Nanobody substitutions against an Acinetobacter DUF1311 protein

A methionine in a loop offers its flexible, nonpolar side chain at this site on the DUF1311 domain-containing protein from Acinetobacter. The starting nanobody meets it with CDR2, while CDR1 and CDR3 reach other parts of a largely helical surface.

Target sequence: MKKQTWTLLCLSLFLSTLSYAETTKLTQAQYDQKMAEYTATVNSTKTVLDAKDNPATATEMKTAFCQRMDAYHQIAALSKANIELSTASVMLMVANRYLDQQEKSLTDAGMNESAFCPTAKALNVEDTK

Starting nanobody: EVQLLESGGGEVQPGGSLRLSCAASGFTFGRYTMSWYRQAPGKQREWVSVILYFGDTRYAESVKGRFTISRDNAKNTLYLQMSSLRAEDTAVYYCAKNKLGSVSVREDAVDYWGQGTLVTVKP

Here is the predicted structure of the unmutated complex.
Amino acid sequence: MKKQTWTLLCLSLFLSTLSYAETTKLTQAQYDQKMAEYTATVNSTKTVLDAKDNPATATEMKTAFCQRMDAYHQIAALSKANIELSTASVMLMVANRYLDQQEKSLTDAGMNESAFCPTAKALNVEDTK
Amino acid sequence: EVQLLESGGGEVQPGGSLRLSCAASGFTFGRYTMSWYRQAPGKQREWVSVILYFGDTRYAESVKGRFTISRDNAKNTLYLQMSSLRAEDTAVYYCAKNKLGSVSVREDAVDYWGQGTLVTVKP
Repeated sequence: MKKQTWTLLCLSLFLSTLSYAETTKLTQAQYDQKMAEYTATVNSTKTVLDAKDNPATATEMKTAFCQRMDAYHQIAALSKANIELSTASVMLMVANRYLDQQEKSLTDAGMNESAFCPTAKALNVEDTK
Repeated sequence: EVQLLESGGGEVQPGGSLRLSCAASGFTFGRYTMSWYRQAPGKQREWVSVILYFGDTRYAESVKGRFTISRDNAKNTLYLQMSSLRAEDTAVYYCAKNKLGSVSVREDAVDYWGQGTLVTVKP
């Protein structure tokens, strides 16, 4: 894999085996494009999650919930890695606030996101500020 | 108009079973997280069980393994099957509907409450 970048503390075995919210330094234009893509994902879940009367199955609603959570995780991770770019600190704060609220709601019932959303485990909480 | 009507309460001996029902109307039933709460005499109301809008269920530790929450979307009805009942399960049981999209079991996430049904476990 020739494209990843670690900065600092450069371990050669490349993020690829350990954790893998790989966080890539981006240009402002690349960052803006990623934020638009993830925001579009959040918006696409609204017809399933936020509509009072549209028919949706439990499976469809769970899929949409997990897609929304994943999009916010990606927003937080990429914004943290590119915190110097325009809007990144605001996007990080918004994403973390949403994620923290969902985590608290689930934890109050003895649940966590990884119990429902298989991909969430790799991105869970530790350094998403 | 949203209505939640609990039924199935009554008197039972320790170790007995009851099934509570909550008939719902005025909203698209299957799209909402629904919960059971209870309030024993002289105590604060407490969460008992939840079924999330995406189907997953959870239970308060005090009832885990004895109570089962379920829903029938075709009948717009929420159930609580209670077994191995104990004197400390004596309470008024309430059906609760969450605000849209909420997965919380905090009472401030509740949009509408039923009027309650009394369960009495005789000493």

All structures and outcomes here are predictions, with no measured affinity behind them. Residues are numbered sequentially along each chain, not by an antibody scheme. Every substitution is made in the binder, on the best design so far, called the incumbent.

Variant 1. Tyrosine goes in place of Arg58 in CDR2, and tryptophan in place of Val103 in CDR3. The old residues touch target Met111 and Leu106, respectively. The calculation disfavors the pair. Tyr58 keeps Met111, and Trp103 adds target Phe65, Ser105 and a hydrogen bond to Gln102, but binder Leu52 loses Met111. The bulky indole may shift the fit.

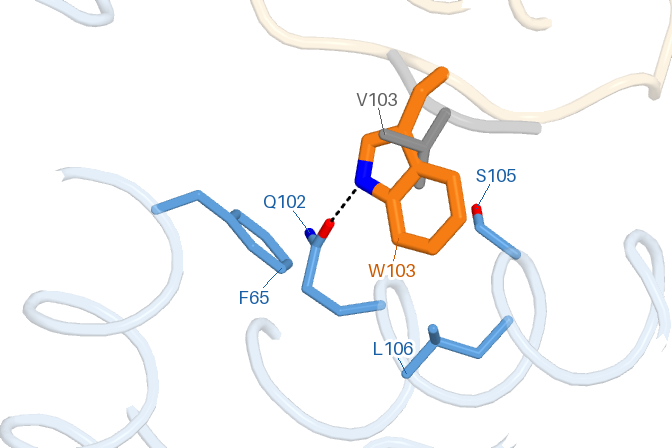
Tryptophan (orange) in place of Val103 (gray), with target Phe65, Gln102, Ser105 and Leu106 in blue. Dashes in these pictures mark polar contacts in a single prediction; some don't hold up in repeat predictions, and the text doesn't count them.

Variant 2. The binder takes aspartate in place of Gly55 in CDR2, with isoleucine in place of Val103 and serine in place of its own Asp108 in CDR3. Gly55 grazes target Ala58, Val103 rests on target Leu106, and Asp108 has no lasting contact. The modelled interaction gets stronger, and this becomes the incumbent. Asp55 settles against Ala58, Ile103 adds target Phe65 and Ser105, and Ser108 stays unengaged. Binder Arg106 now forms a salt bridge with target Asp108. Fuller packing plausibly helps, though no substitution is tested alone.

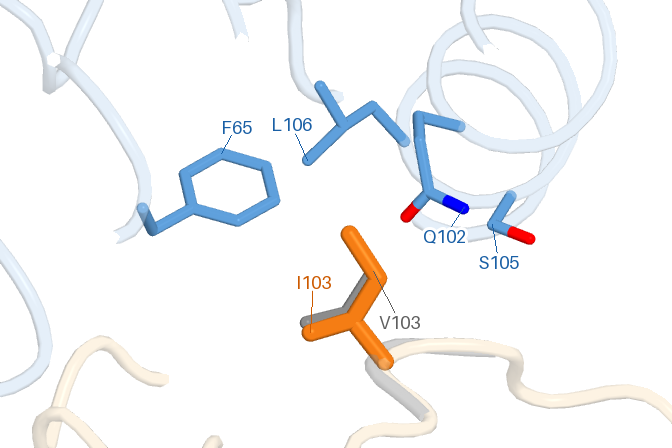
Isoleucine in place of Val103, with target Phe65, Gln102, Ser105 and Leu106.

Variant 3. CDR1 gets aspartate in place of Thr28 and glutamate in place of Arg31, while CDR2 gets methionine in place of Asp55. Thr28 skims target Lys52 and Asp53, and Asp55 touches target Ala58. Arg31 hydrogen-bonds to the target backbone at Val48, Ala51 and Asn54. This variant is far less likely to bind, by the model, and no reliable placement emerges. A likely cause is that glutamate cannot donate hydrogen bonds to backbone carbonyls as arginine does, but the other substitutions may contribute.

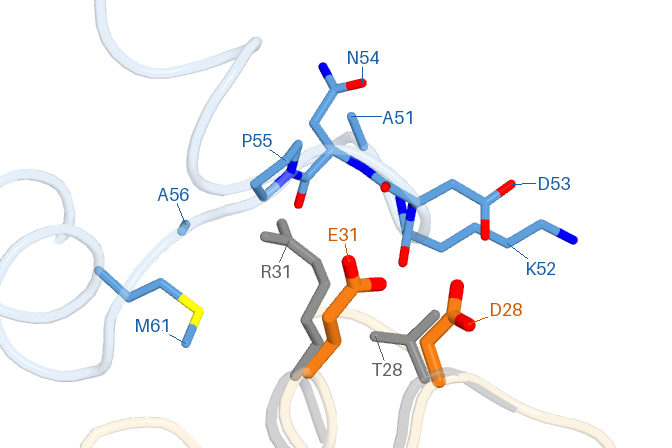
Glutamate in place of Arg31 and aspartate in place of Thr28, laid onto the earlier design's pose near target Ala51, Lys52, Asp53 and Asn54.

Variant 4. CDR2 carries threonine in place of Asp56 and tyrosine in place of Arg58. Asp56 forms a salt bridge with target Lys62 and touches Phe116, while Arg58 lies on target Ala109 and Met111. The pair is favored by the calculation and carried forward. Thr56 only brushes Lys62, and Tyr58 retains just Met111, so the contacts do not explain the gain.

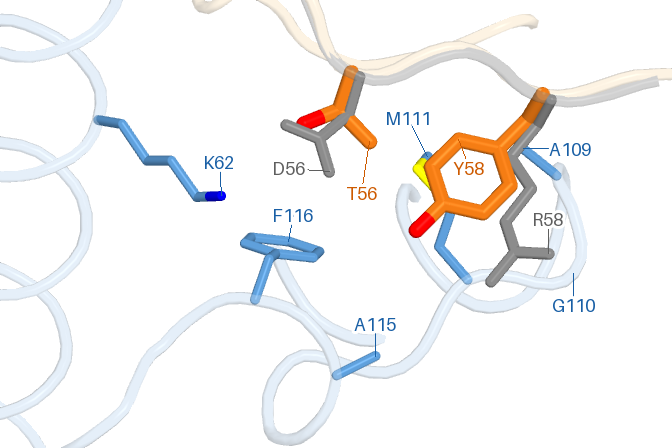
Tyrosine in place of Arg58 and threonine in place of Asp56, with target Lys62, Ala109, Met111 and Phe116.

Variant 5. Glycine goes in place of Tyr58, removing a ring that lies against target Met111. The model finds binding more likely, and Gly58 joins the incumbent. It hardly reaches the target, but binder Thr56 now sits against target Met111 and Phe116, while binder Val105 loses target Ala109. Removing the side chain may let neighboring CDR2 residues move closer.

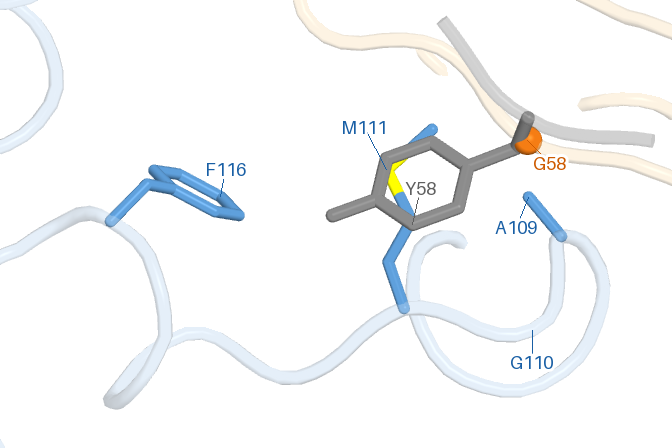
Glycine in place of Tyr58, with target Ala109, Gly110, Met111 and Phe116.

Variant 6. This has aspartate in place of Thr56, valine in place of Ile103 and glutamate in place of the binder's Ala109, a CDR3 residue without stable contacts. Thr56 touches target Met111 and Phe116, and Ile103 touches target Phe65, Ser105 and Leu106. The modelled interaction is about unchanged, so the incumbent stays. Asp56 trades Met111 for the salt bridge to target Lys62, Val103 keeps only Leu106, and Glu109 remains unengaged. The effects may be small or may cancel.

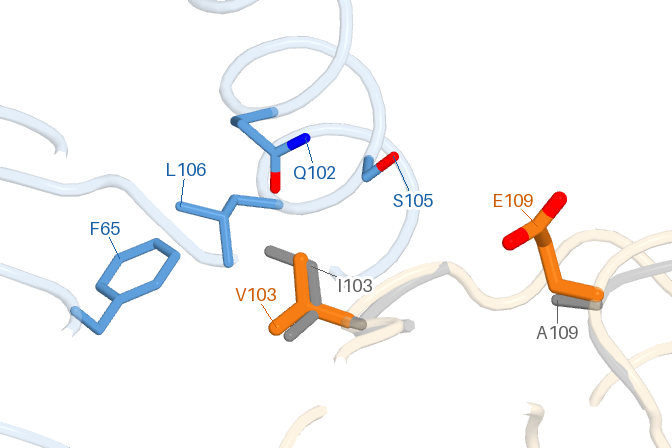
Valine in place of Ile103 and glutamate in place of binder Ala109, with target Phe65, Gln102, Ser105 and Leu106.

Variant 7. CDR2 takes tryptophan in place of Val50, which only just reaches target Ala109 and Met111. The calculation strongly disfavors it. Trp50 presses on both, but binder Leu52 loses Met111 and binder Arg31 no longer lies against target Asn54. The large ring probably acts as a wedge in a space suited to a small side chain.

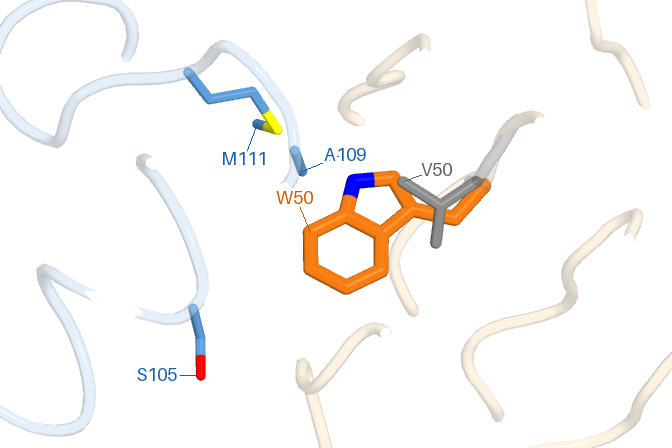
Tryptophan in place of Val50, with target Ser105, Ala109 and Met111.

Variant 8. Isoleucine goes in place of Leu52 and methionine in place of Tyr53, both in CDR2. Leu52 touches target Met111, and Tyr53 spans target Leu49 and Met61. The modelled interaction gets much weaker. Ile52 keeps Met111 and binder Thr28 gains a hydrogen bond to the backbone of target Lys52, but Met53 reaches only Met61. Losing the ring's broad surface may be the cost, although isoleucine's branching could also strain the loop.

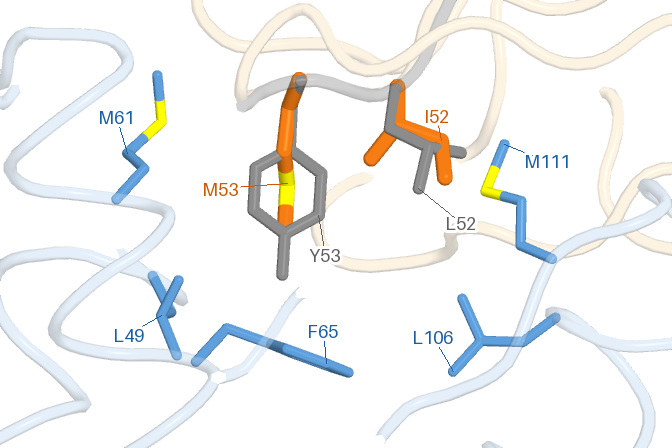
Methionine in place of Tyr53 and isoleucine in place of Leu52, with target Leu49, Met61 and Met111.

Variant 9. Valine stands in place of Phe54, whose ring extends from CDR2 to target Met61, Lys62, Phe65 and Phe116. By the model, binding becomes far less likely. Val54 loses Phe65 while keeping the others, and binder Leu52 picks up Phe116. A short, branched side chain apparently cannot fill this aromatic patch as the ring does.

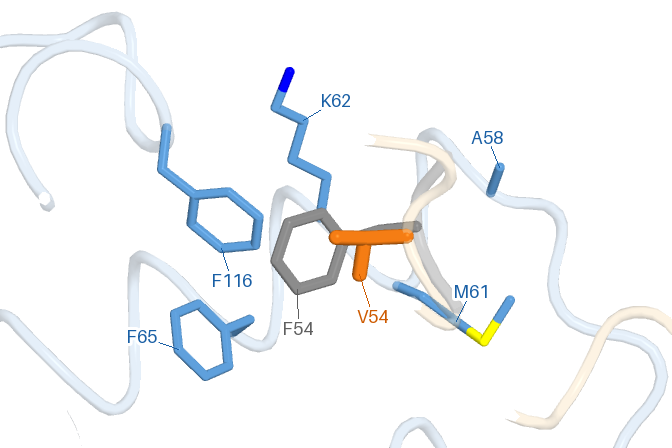
Valine in place of Phe54, with target Met61, Lys62, Phe65 and Phe116.

Variant 10. Isoleucine in place of Leu52 and methionine in place of Tyr53 return, now with tyrosine in place of Thr56. On the target, Leu52 touches Met111, Tyr53 touches Leu49 and Met61, and Thr56 touches Met111 and Phe116. The set is heavily disfavored by the calculation. Tyr56 hydrogen-bonds to target Lys62 and keeps Phe116, but Met53 again misses Leu49, and binder Asp55 leaves target Ala58. The new bond seems unable to offset the accompanying losses.

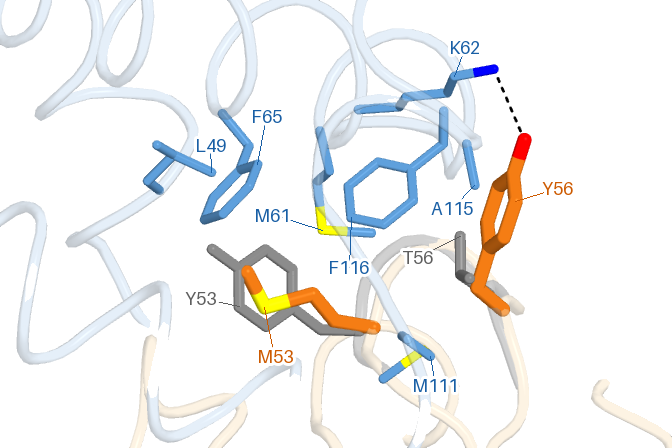
Tyrosine in place of Thr56 and methionine in place of Tyr53, with target Leu49, Met61, Lys62 and Phe116.

Variant 11. Glutamate in place of Tyr32 accompanies valine in place of Phe54. Tyr32, in CDR1, grazes target Lys52, and Phe54 sits among target Met61, Lys62, Phe65 and Phe116. The modelled interaction weakens sharply. Glu32 finds no steady partner, and Val54 touches only target Ala58 and Lys62. Binder Arg31 loses its hydrogen bond to target Ala51, and binder Tyr53 loses target Leu49, suggesting a shifted pose. Val54 is already costly alone, so the share due to Glu32 is unclear.

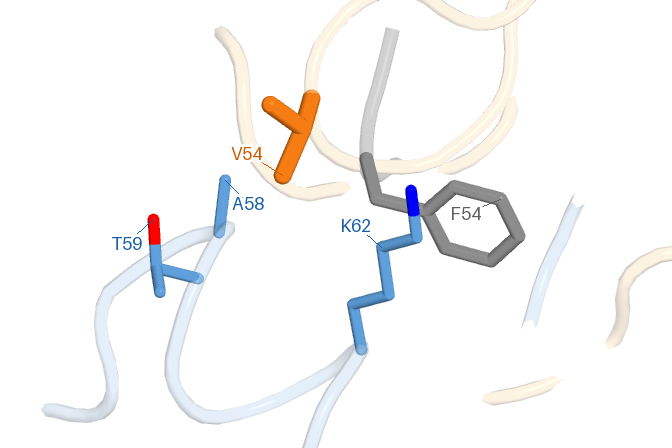
Valine in place of Phe54, with the old binder laid onto the new pose beside target Ala58, Thr59 and Lys62.

Variant 12. Tryptophan in place of Val50 is paired with arginine in place of Val105 in CDR3. Val50 lightly touches target Ala109 and Met111, and Val105 rests on target Asp108. The model rates this variant much less likely to bind and cannot place it with confidence. Arginine might pair with that aspartate in principle, but nothing here shows it, and the bulk of Trp50 could explain the result alone.

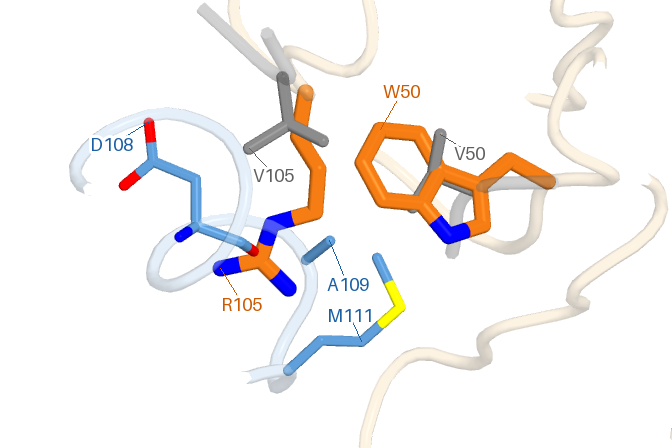
Arginine in place of Val105 and tryptophan in place of Val50, with target Asp108, Ala109 and Met111.

Variant 13. The substitutions are phenylalanine in place of Thr57 in CDR2, with threonine in place of Ser104 and methionine in place of Val105 in CDR3. Thr57 and Ser104 brush target Met111 and Ser105, respectively, and Val105 touches target Asp108. The calculation disfavors them by a wide margin. Phe57 still scarcely meets Met111, Thr104 hydrogen-bonds to target Ser105, and Met105 moves to target Ala109. Added bulk may fit poorly, but the contacts identify no clear cause.

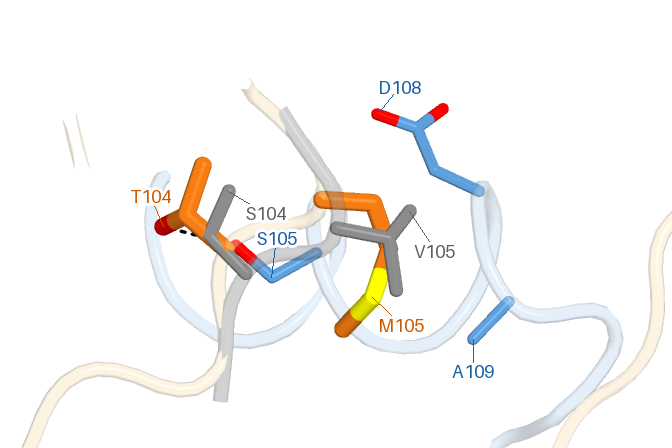
Methionine in place of Val105 and threonine in place of Ser104, with target Ser105, Asp108 and Ala109.

Variant 14. CDR3 has valine in place of Ile103 and isoleucine in place of Ser104. Ile103 covers target Phe65, Ser105 and Leu106, while Ser104 skims target Ser105. Binding is far less likely, by the model. Val103 touches Phe65, Ile104 reaches target Gln101, and binder Val105 leaves target Asp108. New hydrogen bonds from the CDR3 backbone to target Ser105 suggest a rearranged loop. Since Val103 is tolerated in variant 6, Ile104 is the likelier cause.

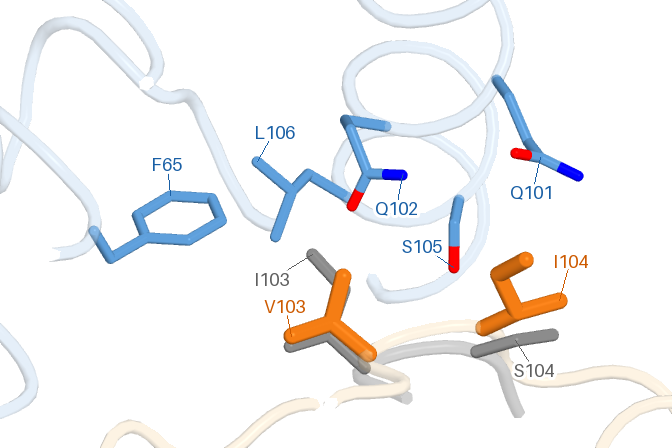
Valine in place of Ile103 and isoleucine in place of Ser104, with target Phe65, Gln101, Ser105 and Leu106.

Variant 15. CDR1 takes glutamine in place of Thr28, which lies at the fringe of target Lys52 and Asp53. The modelled interaction stays about level, and the incumbent is kept. Gln28 makes only glancing contact with those residues and target Asn54, probably too little to matter.

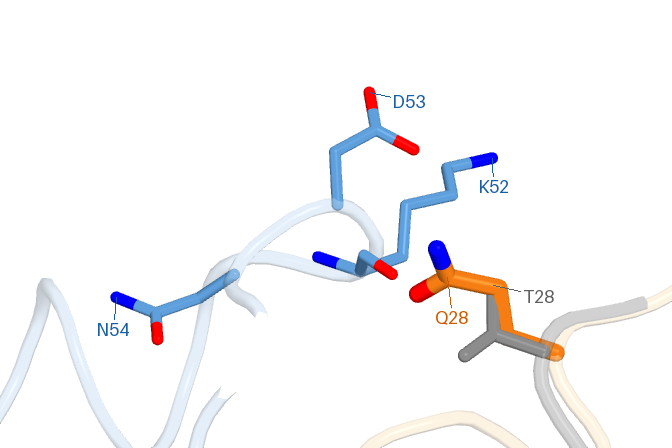
Glutamine in place of Thr28, with target Lys52, Asp53 and Asn54.

The best design overall is variant 5, which the calculation favors greatly over the start and gives a confidently predicted interface. It carries aspartate in place of Gly55, threonine in place of Asp56, glycine in place of Arg58, isoleucine in place of Val103 and serine in place of Asp108.

Final nanobody: EVQLLESGGGEVQPGGSLRLSCAASGFTFGRYTMSWYRQAPGKQREWVSVILYFDTTGYAESVKGRFTISRDNAKNTLYLQMSSLRAEDTAVYYCAKNKLGSISVRESAVDYWGQGTLVTVKP

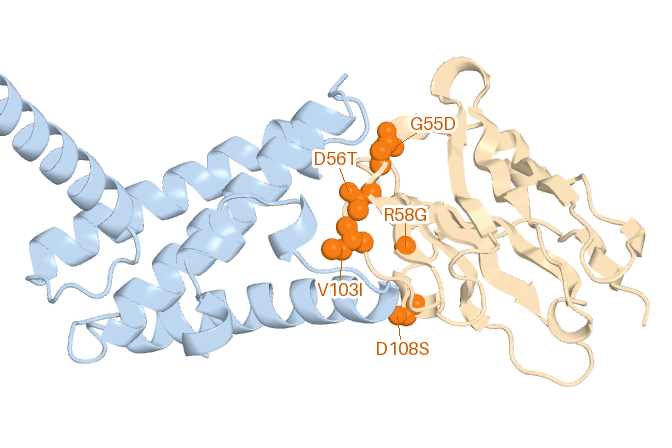
The whole final complex, with the target in pale blue, the binder in pale orange and side chains that differ from the start as orange spheres.

The predictions favor a binder with a largely nonpolar CDR2 surface: Phe54 against target Met61, Lys62, Phe65 and Phe116, Tyr53 across target Leu49 and Met61, and Leu52 on target Met111. The case for the Phe54 ring is clearest, because positions 52 and 53 change only together. Arg31 appears to anchor CDR1 by donating hydrogen bonds to the target backbone. Binder Trp47 and Leu100 also touch the target but are untested.

Around this core, the predictions favor modest side chains on the binder. Glycine is preferred to tyrosine at 58, with Asp55 and Thr56 lying against the target nearby, though aspartate also seems acceptable at 56. CDR3 does best with a medium aliphatic residue at 103, a small serine at 104 and valine at 105. The calculations argue against tryptophan at 50 and valine at 54. Less directly, they also argue against an acid at 31, loss of the ring at 53 and much added bulk at 103 to 105, even when that bulk brings a new hydrogen bond.